Q: The target is a GNAT-family N-acetylglutamate synthase from Sphingobacteriaceae: MEIIQLKSITETEALEIHSLSNQLGYANDFDSLLGRLKEIITLKDHTIFVAKADDKIVGWLHCLVCMRVESPLFVEVTGLVVDENVRGKQIGKKLIEASKSWSQDRDISIMRIRCNVLRTESHKFYKALGFSSSKEQKVFELSL

The starting design is a 67-residue minibinder: NRRISIEEAFRRVFRLDGGDANIFLNLLEVMSAEQLEAGIEVIRALDASEEDKQAVIEYLEALKAQQ

Computed backbone of the complex, before any changes:
């Protein structure tokens, strides 16, 4: 098993990533997903790491540098997926370690991951895992 | 014997969407044994199916053993 930073993407690799997204219940159109992947890998402030086992992508992580006027730079992990059939084999750990190295190479020491959390009692679990006191935000969308 | 996936058990215990559950399951792999042990104690106290809680606890115990 190896971790690779995506620099180009084949149709087969895009199909494998699409299949992993389907495991999560996302209804992604393949051509739209392929287009986004091709664009993302050309951006210097973005990267996608993939985990390959037996020449198949079994996990991926997408992260990007975030800039805000009011705060220092941070890296946000916007996607982190591992095939449920290979859970518990440290693939997620290796993907996260690659993103940490990528961030550190850019002199960025803060990495953010966002999740929906529906239960207040679960906050004790997240704190026990070492997460800082998180703020909760509502996301409002306006169709343009 | 349990037959549900760890993803499903985790989603039920924490009421997470599939993508969120996948992210947290991956984050667990970077946790220390001490952090995982603390998480297990919190799970024992949660108001959720005992079967689902046990599946998650067994998974965290397995991750601890890999340390």
């Amino acid at each position: 098993m190896e971790i690779i930073q995506l620099k180009s993407i084949t149709e087969t690799e895009a199909l494998e990533i699409h299949s992993l997204s389907n495991q999560l219940g996302y209804a992604n159109d393949f051509d739209s997903l392929l287009g986004r992947l091709k664009e993302i890998i050309t951006l210097k402030d973005h990267t996608i790491f993939v985990a390959k086992a037996d020449d198949k992508i079994v996990g991926w992580l997408h992260c990007l540098v975030c800039m805000r006027v009011e705060s220092p730079l941070f890296v946000e992990v916007t996607g982190l997926v591992v095939d449920e059939n290979v859970r518990g084999k440290q693939i997620g750990k290796k993907l996260i370690e690659a993103s940490k190295s990528w961030s550190q190479d850019r002199d960025i020491s803060i990495m953010r991951i966002r999740c929906n959390v529906l239960r207040t009692e679960s906050h004790k679990f997240y704190k026990a895992l070492g997460f800082s006191s998180s703020k909760e935000q509502k996301v409002f969308e306006l169709s343009l | 014997n349990r037959r549900i996936s760890i993803e499903e058990a985790f989603r039920r215990v924490f009421r997470l969407d599939g993508g969120d559950a996948n992210i947290f399951l991956n984050l667990l792999e970077v946790m220390s044994a001490e952090q995982l042990e603390a998480g297990i104690e919190v799970i024992r106290a949660l108001d959720a199916s005992e079967e689902d809680k046990q599946a998650v606890i067994e998974y965290l115990e397995a991750l601890k053993a890999q340390q």

Where do they meet?

A: The binder's second helix lies across a hydrophobic patch that includes target Leu80, Ile96, Ile113 and Phe131. Its other helices gather around target Phe125, while target Arg87 through Lys93 offer a polar rim. All structures and outcomes here are computed predictions, untested by experiment.

Q: What does F10Y+I23M+G39A do?

A: Binder Phe10 touches target Phe125, Ile23 meets target Cys115, and Gly39 grazes target Phe125 and Ala128. The mutant is predicted to be neutral, so the start remains the incumbent. Tyr10 adds a hydrogen bond to target Tyr126, Met23 shifts to target Leu80 and Ile113, and Ala39 meets target Phe125 and Leu129. Losses elsewhere may offset these gains.

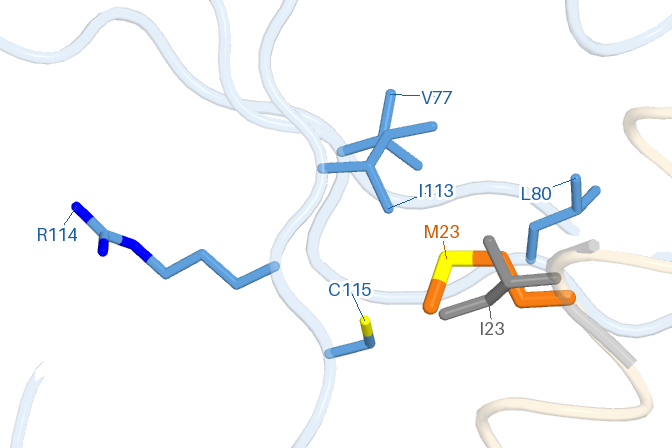
I23M near target Leu80, Ile113 and Cys115, with the old side chain gray, the new one orange and target residues blue. Here and below, any dashes link polar atoms that lie close in one sampled model; some don't hold up in repeat predictions, and the text doesn't count them.

Q: And F24M+L27F, in the second helix?

A: Binder Phe24 rests against target Cys115, Tyr126 and Phe131, and Leu27 against target Ile113 and Phe131. This pair comes out ahead in the prediction and becomes the incumbent. Met24 contacts target Phe125 and Tyr126, while Phe27 additionally reaches target Leu80 and Ile96. The ring probably fills the patch better, though neither mutation is tested alone.

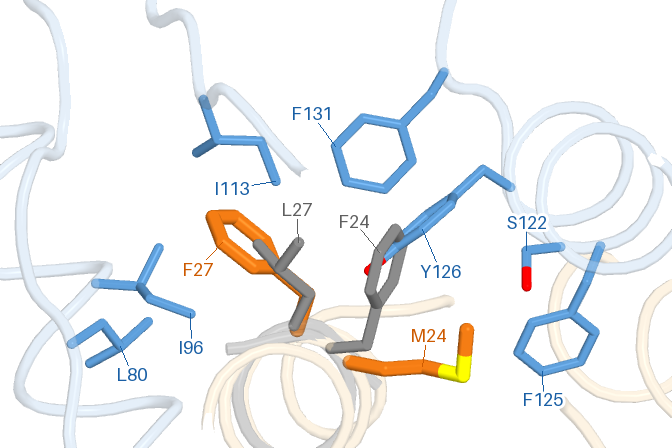
L27F and F24M among target Leu80, Ile96, Tyr126 and Phe131.

Q: What about G39L+I43L, in the third helix?

A: Binder Gly39 only brushes the target, and Ile43 leans on target Phe125. The mutant underperforms in silico. Leu39 reaches target Phe125 and Ala128, but Leu43 has no lasting contact, and nearby binder residues lose packing. Added bulk may push this helix out of place.

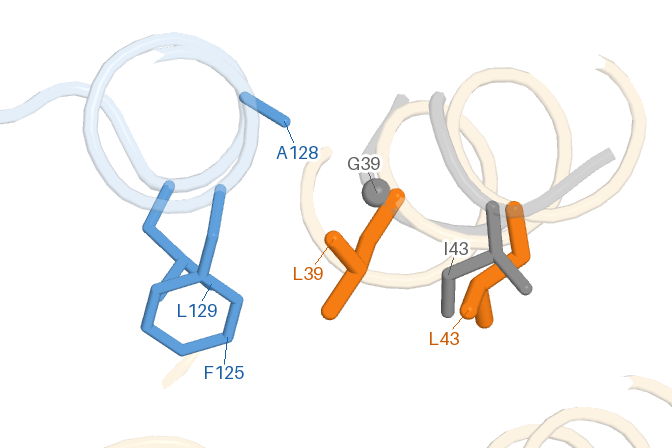
G39L and I43L beside target Phe125, Ala128 and Leu129.

Q: How does F14M+G18A fare?

A: Binder Phe14 contacts target Phe125, and Gly18 hardly reaches target Leu24. The pair is predicted to be beneficial and is carried forward. Met14 touches target Ser122, Phe125 and Tyr126, with a hydrogen bond from its backbone to that serine, and Ala18 settles against target Leu24. A more adaptable side chain and a helix-favoring alanine could both contribute.

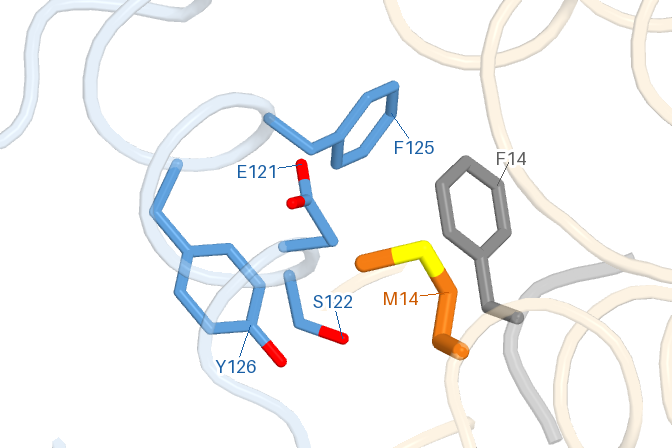
F14M beside target Ser122, Phe125 and Tyr126.

Q: What happens with F27M+M31K?

A: Binder Phe27 now spans target Leu80, Ile96, Met111, Ile113 and Phe131, while Met31 covers target Leu129 and Phe131. The mutant comes out behind in the prediction. Lys31 keeps its neighbors and adds a hydrogen bond to target Leu129's backbone, but Met27 retains only target Ile96 and Phe131, suggesting an underfilled patch.

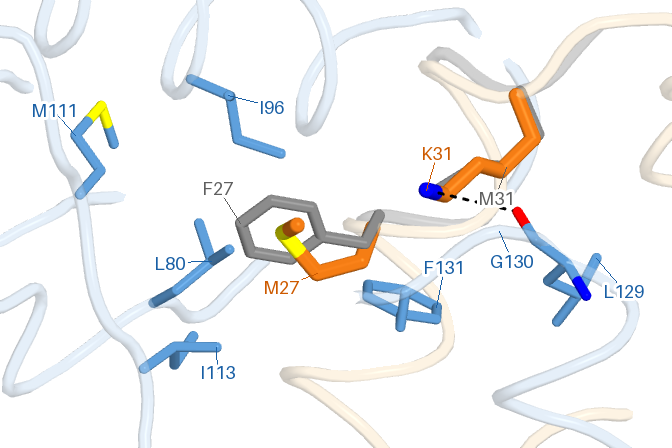
F27M and M31K with target Leu80, Ile96, Leu129 and Phe131.

Q: And M24F+V30D?

A: Binder Met24 touches target Tyr126 and Phe131, and Val30 touches target Lys93 and Ile96. The combination is predicted to be deleterious. Phe24 adds target Ile113 and Cys115. Asp30 forms a salt bridge with target Lys100, but sits against target Ile96 and near target Glu97, a plausibly costly setting for a negative charge.

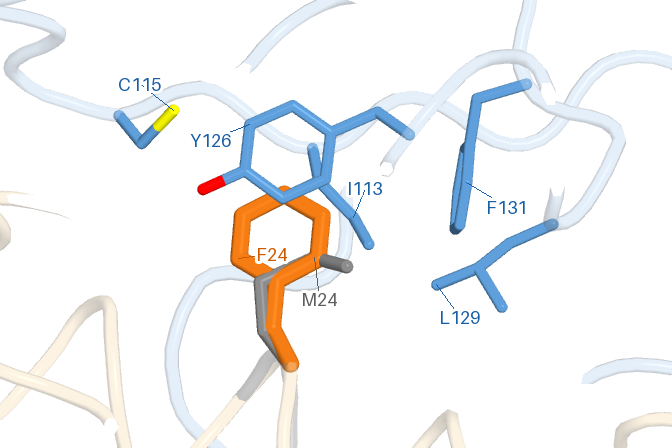
M24F among target Ile113, Cys115, Tyr126 and Phe131.

Q: What does E29Q+I43V change?

A: Binder Glu29 hydrogen-bonds to the backbone of target Gly88, Gly92 and Lys93, and Ile43 meets target Phe125. This mutant underperforms the incumbent in silico. Val43 keeps its contact, but Gln29 loses the bond to target Gly88, and binder Asn22 and Asn26 lose theirs to target Arg87. A carboxylate may suit this run of backbone amides better than a neutral group.

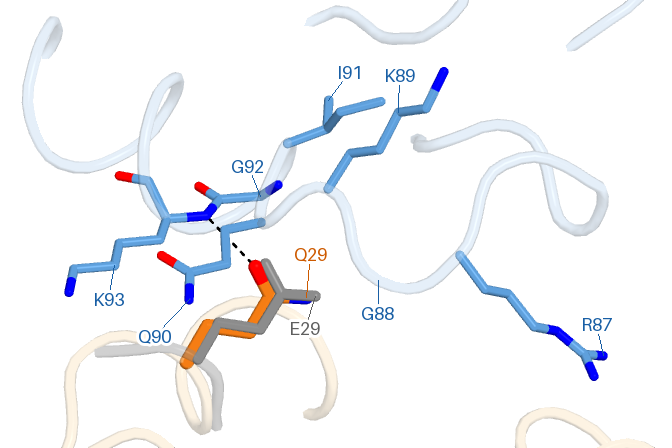
E29Q beside the target stretch from Arg87 to Lys93.

Q: How about L16F+F27V?

A: Binder Leu16, in a loop, touches target Cys115, and Phe27 spans the hydrophobic patch. The mutant comes out far behind in the prediction. Phe16 moves to target Tyr126, and Val27 loses target Leu80, Met111 and Ile113. Valine is probably too short, though the loop mutation may share the blame.

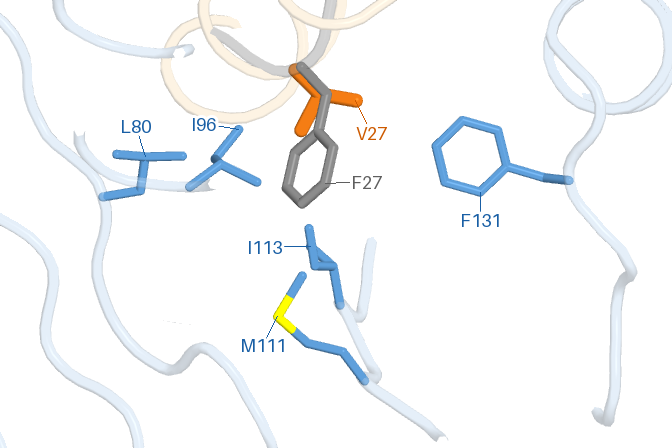
F27V with target Leu80, Ile96, Met111, Ile113 and Phe131.

Q: And N26S+F27I+Q35E?

A: Next to binder Phe27 on the patch, Asn26 touches target Leu80, Val82 and Gly92 and hydrogen-bonds to target Arg87. Binder Gln35 bonds to target Leu129's backbone. Together the mutations are predicted to be deleterious. Ser26 loses target Val82 and Gly92, Ile27 keeps only target Ile113 and Phe131, and Glu35 loses the hydrogen bond. Any of these losses could matter.

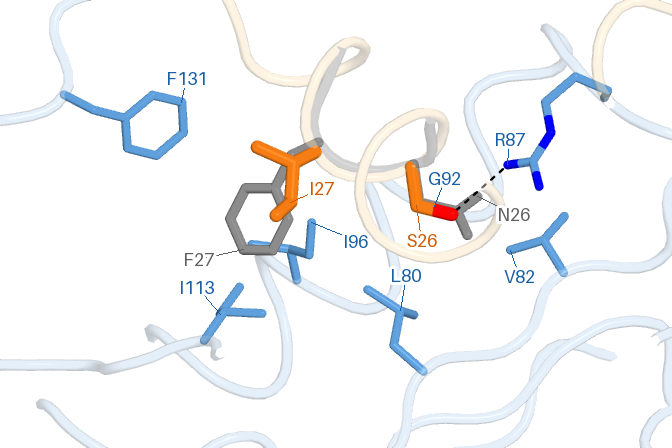
N26S and F27I near target Leu80, Arg87, Ile113 and Phe131.

Q: What comes of F27Y+E29Q?

A: Binder Phe27 occupies the patch, and Glu29 holds the rim's backbone. The pair comes out behind in the prediction. Tyr27 loses target Leu80 and Met111, perhaps because its hydroxyl fits poorly among hydrophobic groups. Gln29 again loses target Gly88, so the tyrosine's own cost is uncertain.

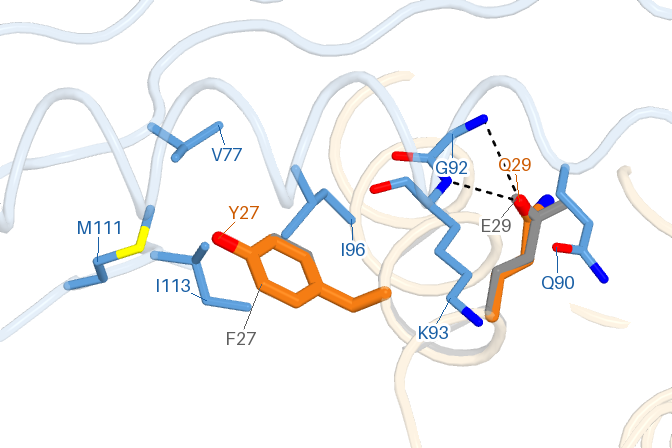
E29Q and F27Y with target Gly92, Lys93, Ile96 and Ile113.

Q: What about D20N+F27I?

A: Binder Asp20 touches target Cys115 and bonds to target Asn116's backbone, along the helix from Phe27 and its patch. In silico, the mutant underperforms. Asn20 preserves those interactions, whereas Ile27 again gives up target Leu80, Ile96 and Met111, making the missing ring the likelier cause.

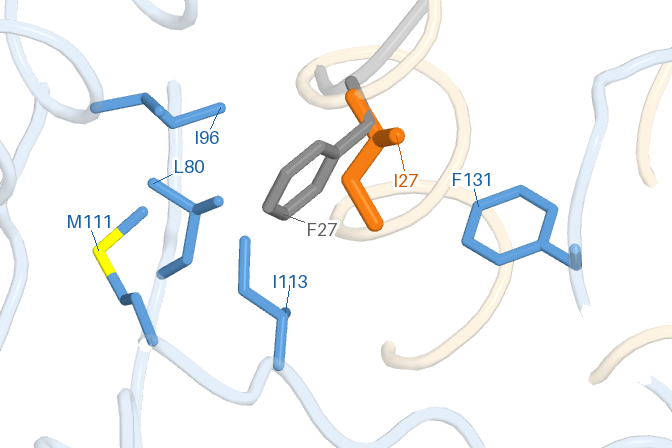
F27I among target Leu80, Ile96, Met111, Ile113 and Phe131.

Q: How does E7R+L28I do?

A: Binder Glu7 forms a salt bridge with target Arg87 while lying near the like-charged target Glu84. Binder Leu28 contacts target Phe125 and Leu129. The pair is predicted to be strongly deleterious. Arg7 reaches target Gln23, Leu24 and Glu84 but forfeits the bridge, and Ile28 loses target Leu129. A beta-branched residue may unsettle the central helix, though the two effects cannot be separated.

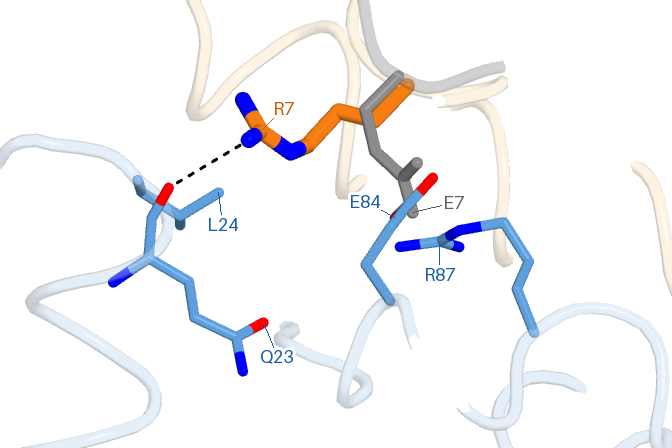
E7R near target Gln23, Leu24, Glu84 and Arg87.

Q: And F10D+L28Q?

A: Binder Phe10 and Leu28 both lean on target Phe125, the latter also on target Leu129. This mutant falls far behind in the prediction. It cannot be placed reliably on the target, so its contacts are unknown. Polar groups here may disrupt both the interface and the binder's own core.

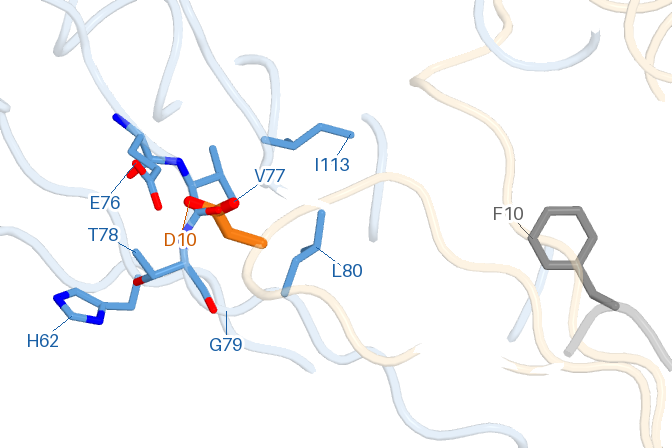
F10D, with the mutant laid onto the incumbent's pose, near target Val77, Leu80 and Ile113.

Q: What does E7L+A18G+Y59E do?

A: Binder Glu7 pairs with target Arg87, Ala18 touches target Leu24, and Tyr59 contacts target Arg87 and Gly88. The prediction is about level, and the incumbent stays. Leu7 and Gly18 only skim the target, and Glu59 makes no consistent contact. These interactions appear dispensable, although a new hydrogen bond from binder Ser5 to target Glu84 may compensate.

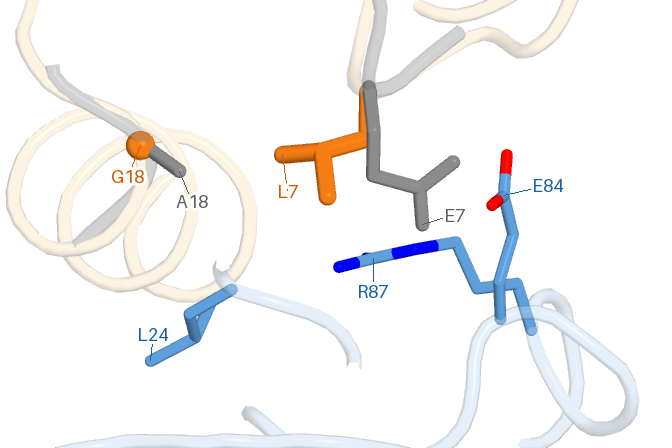
E7L and A18G with target Leu24, Glu84 and Arg87.

Q: How about L16E+I23M+L46M?

A: Binder Leu16 touches target Cys115, Ile23 meets target Leu80 and Ile113, and Leu46 meets target Glu121. The mutant outperforms by a wide margin in silico and becomes the incumbent. Glu16 keeps target Cys115 and hydrogen-bonds to target Tyr126. Met23 retains only target Leu80, Met46 stays on target Glu121, and binder Asp47 gains a backbone hydrogen bond to that glutamate. The new polar bonds are a plausible explanation, but no mutation is isolated.

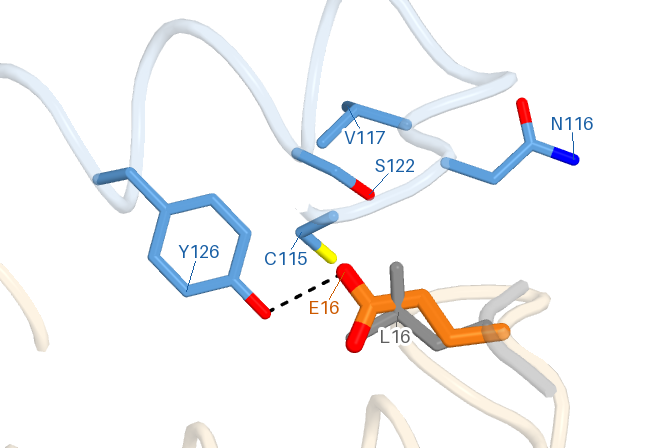
L16E beside target Cys115, Ser122 and Tyr126.

Q: And R15P+M46L+L60V?

A: Binder Arg15 lies against target Arg119 despite their like charges, Met46 touches target Glu121, and Leu60 touches target Phe125. The mutant underperforms badly in silico. Pro15 makes a backbone hydrogen bond to target Arg119 and Leu46 keeps its contact, but Val60 loses its hold. Binder Val13 and Met14 also lose backbone hydrogen bonds, so proline may distort the loop while valine leaves a gap.

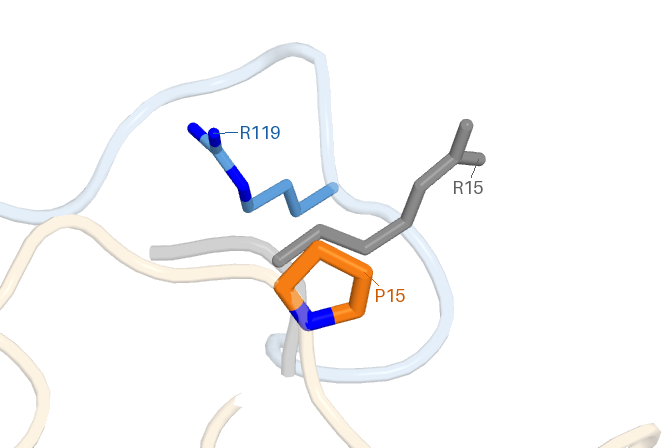
R15P beside target Arg119.

Q: Which design is best overall?

A: It carries F14M+L16E+G18A+I23M+F24M+L27F+L46M: NRRISIEEAFRRVMREDAGDANMMLNFLEVMSAEQLEAGIEVIRAMDASEEDKQAVIEYLEALKAQQ

It comes out far ahead of the start in the prediction, with a confidently modelled interface.

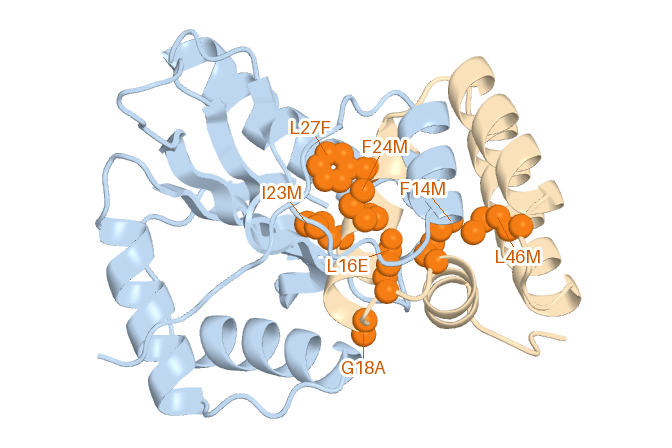
The final complex, with the target pale blue, the binder pale orange and side chains that differ from the start as orange spheres.

Q: What does this target want from a binder?

A: Because the mutations come in groups, each preference is an inference. The predictions favor phenylalanine at binder position 27, spanning the hydrophobic patch; every mutant replacing it falls behind. They also favor hydrophobic binder residues around target Phe125, namely Phe10, Met14, Leu28, Ile43 and Leu60, with Met24 beside target Tyr126.

Around that core, they favor binder Glu29 against the rim's backbone, Asn26 beside target Arg87, and Glu16 bonded to target Tyr126. Binder positions 18 and 59 look more tolerant.

The predictions argue against polar replacements at binder positions 10 and 28 together, and suggest caution with bulk at 39, aspartate at 30 and proline at 15. An added hydrogen bond or salt bridge does not ensure a gain, particularly when hydrophobic packing is lost alongside it.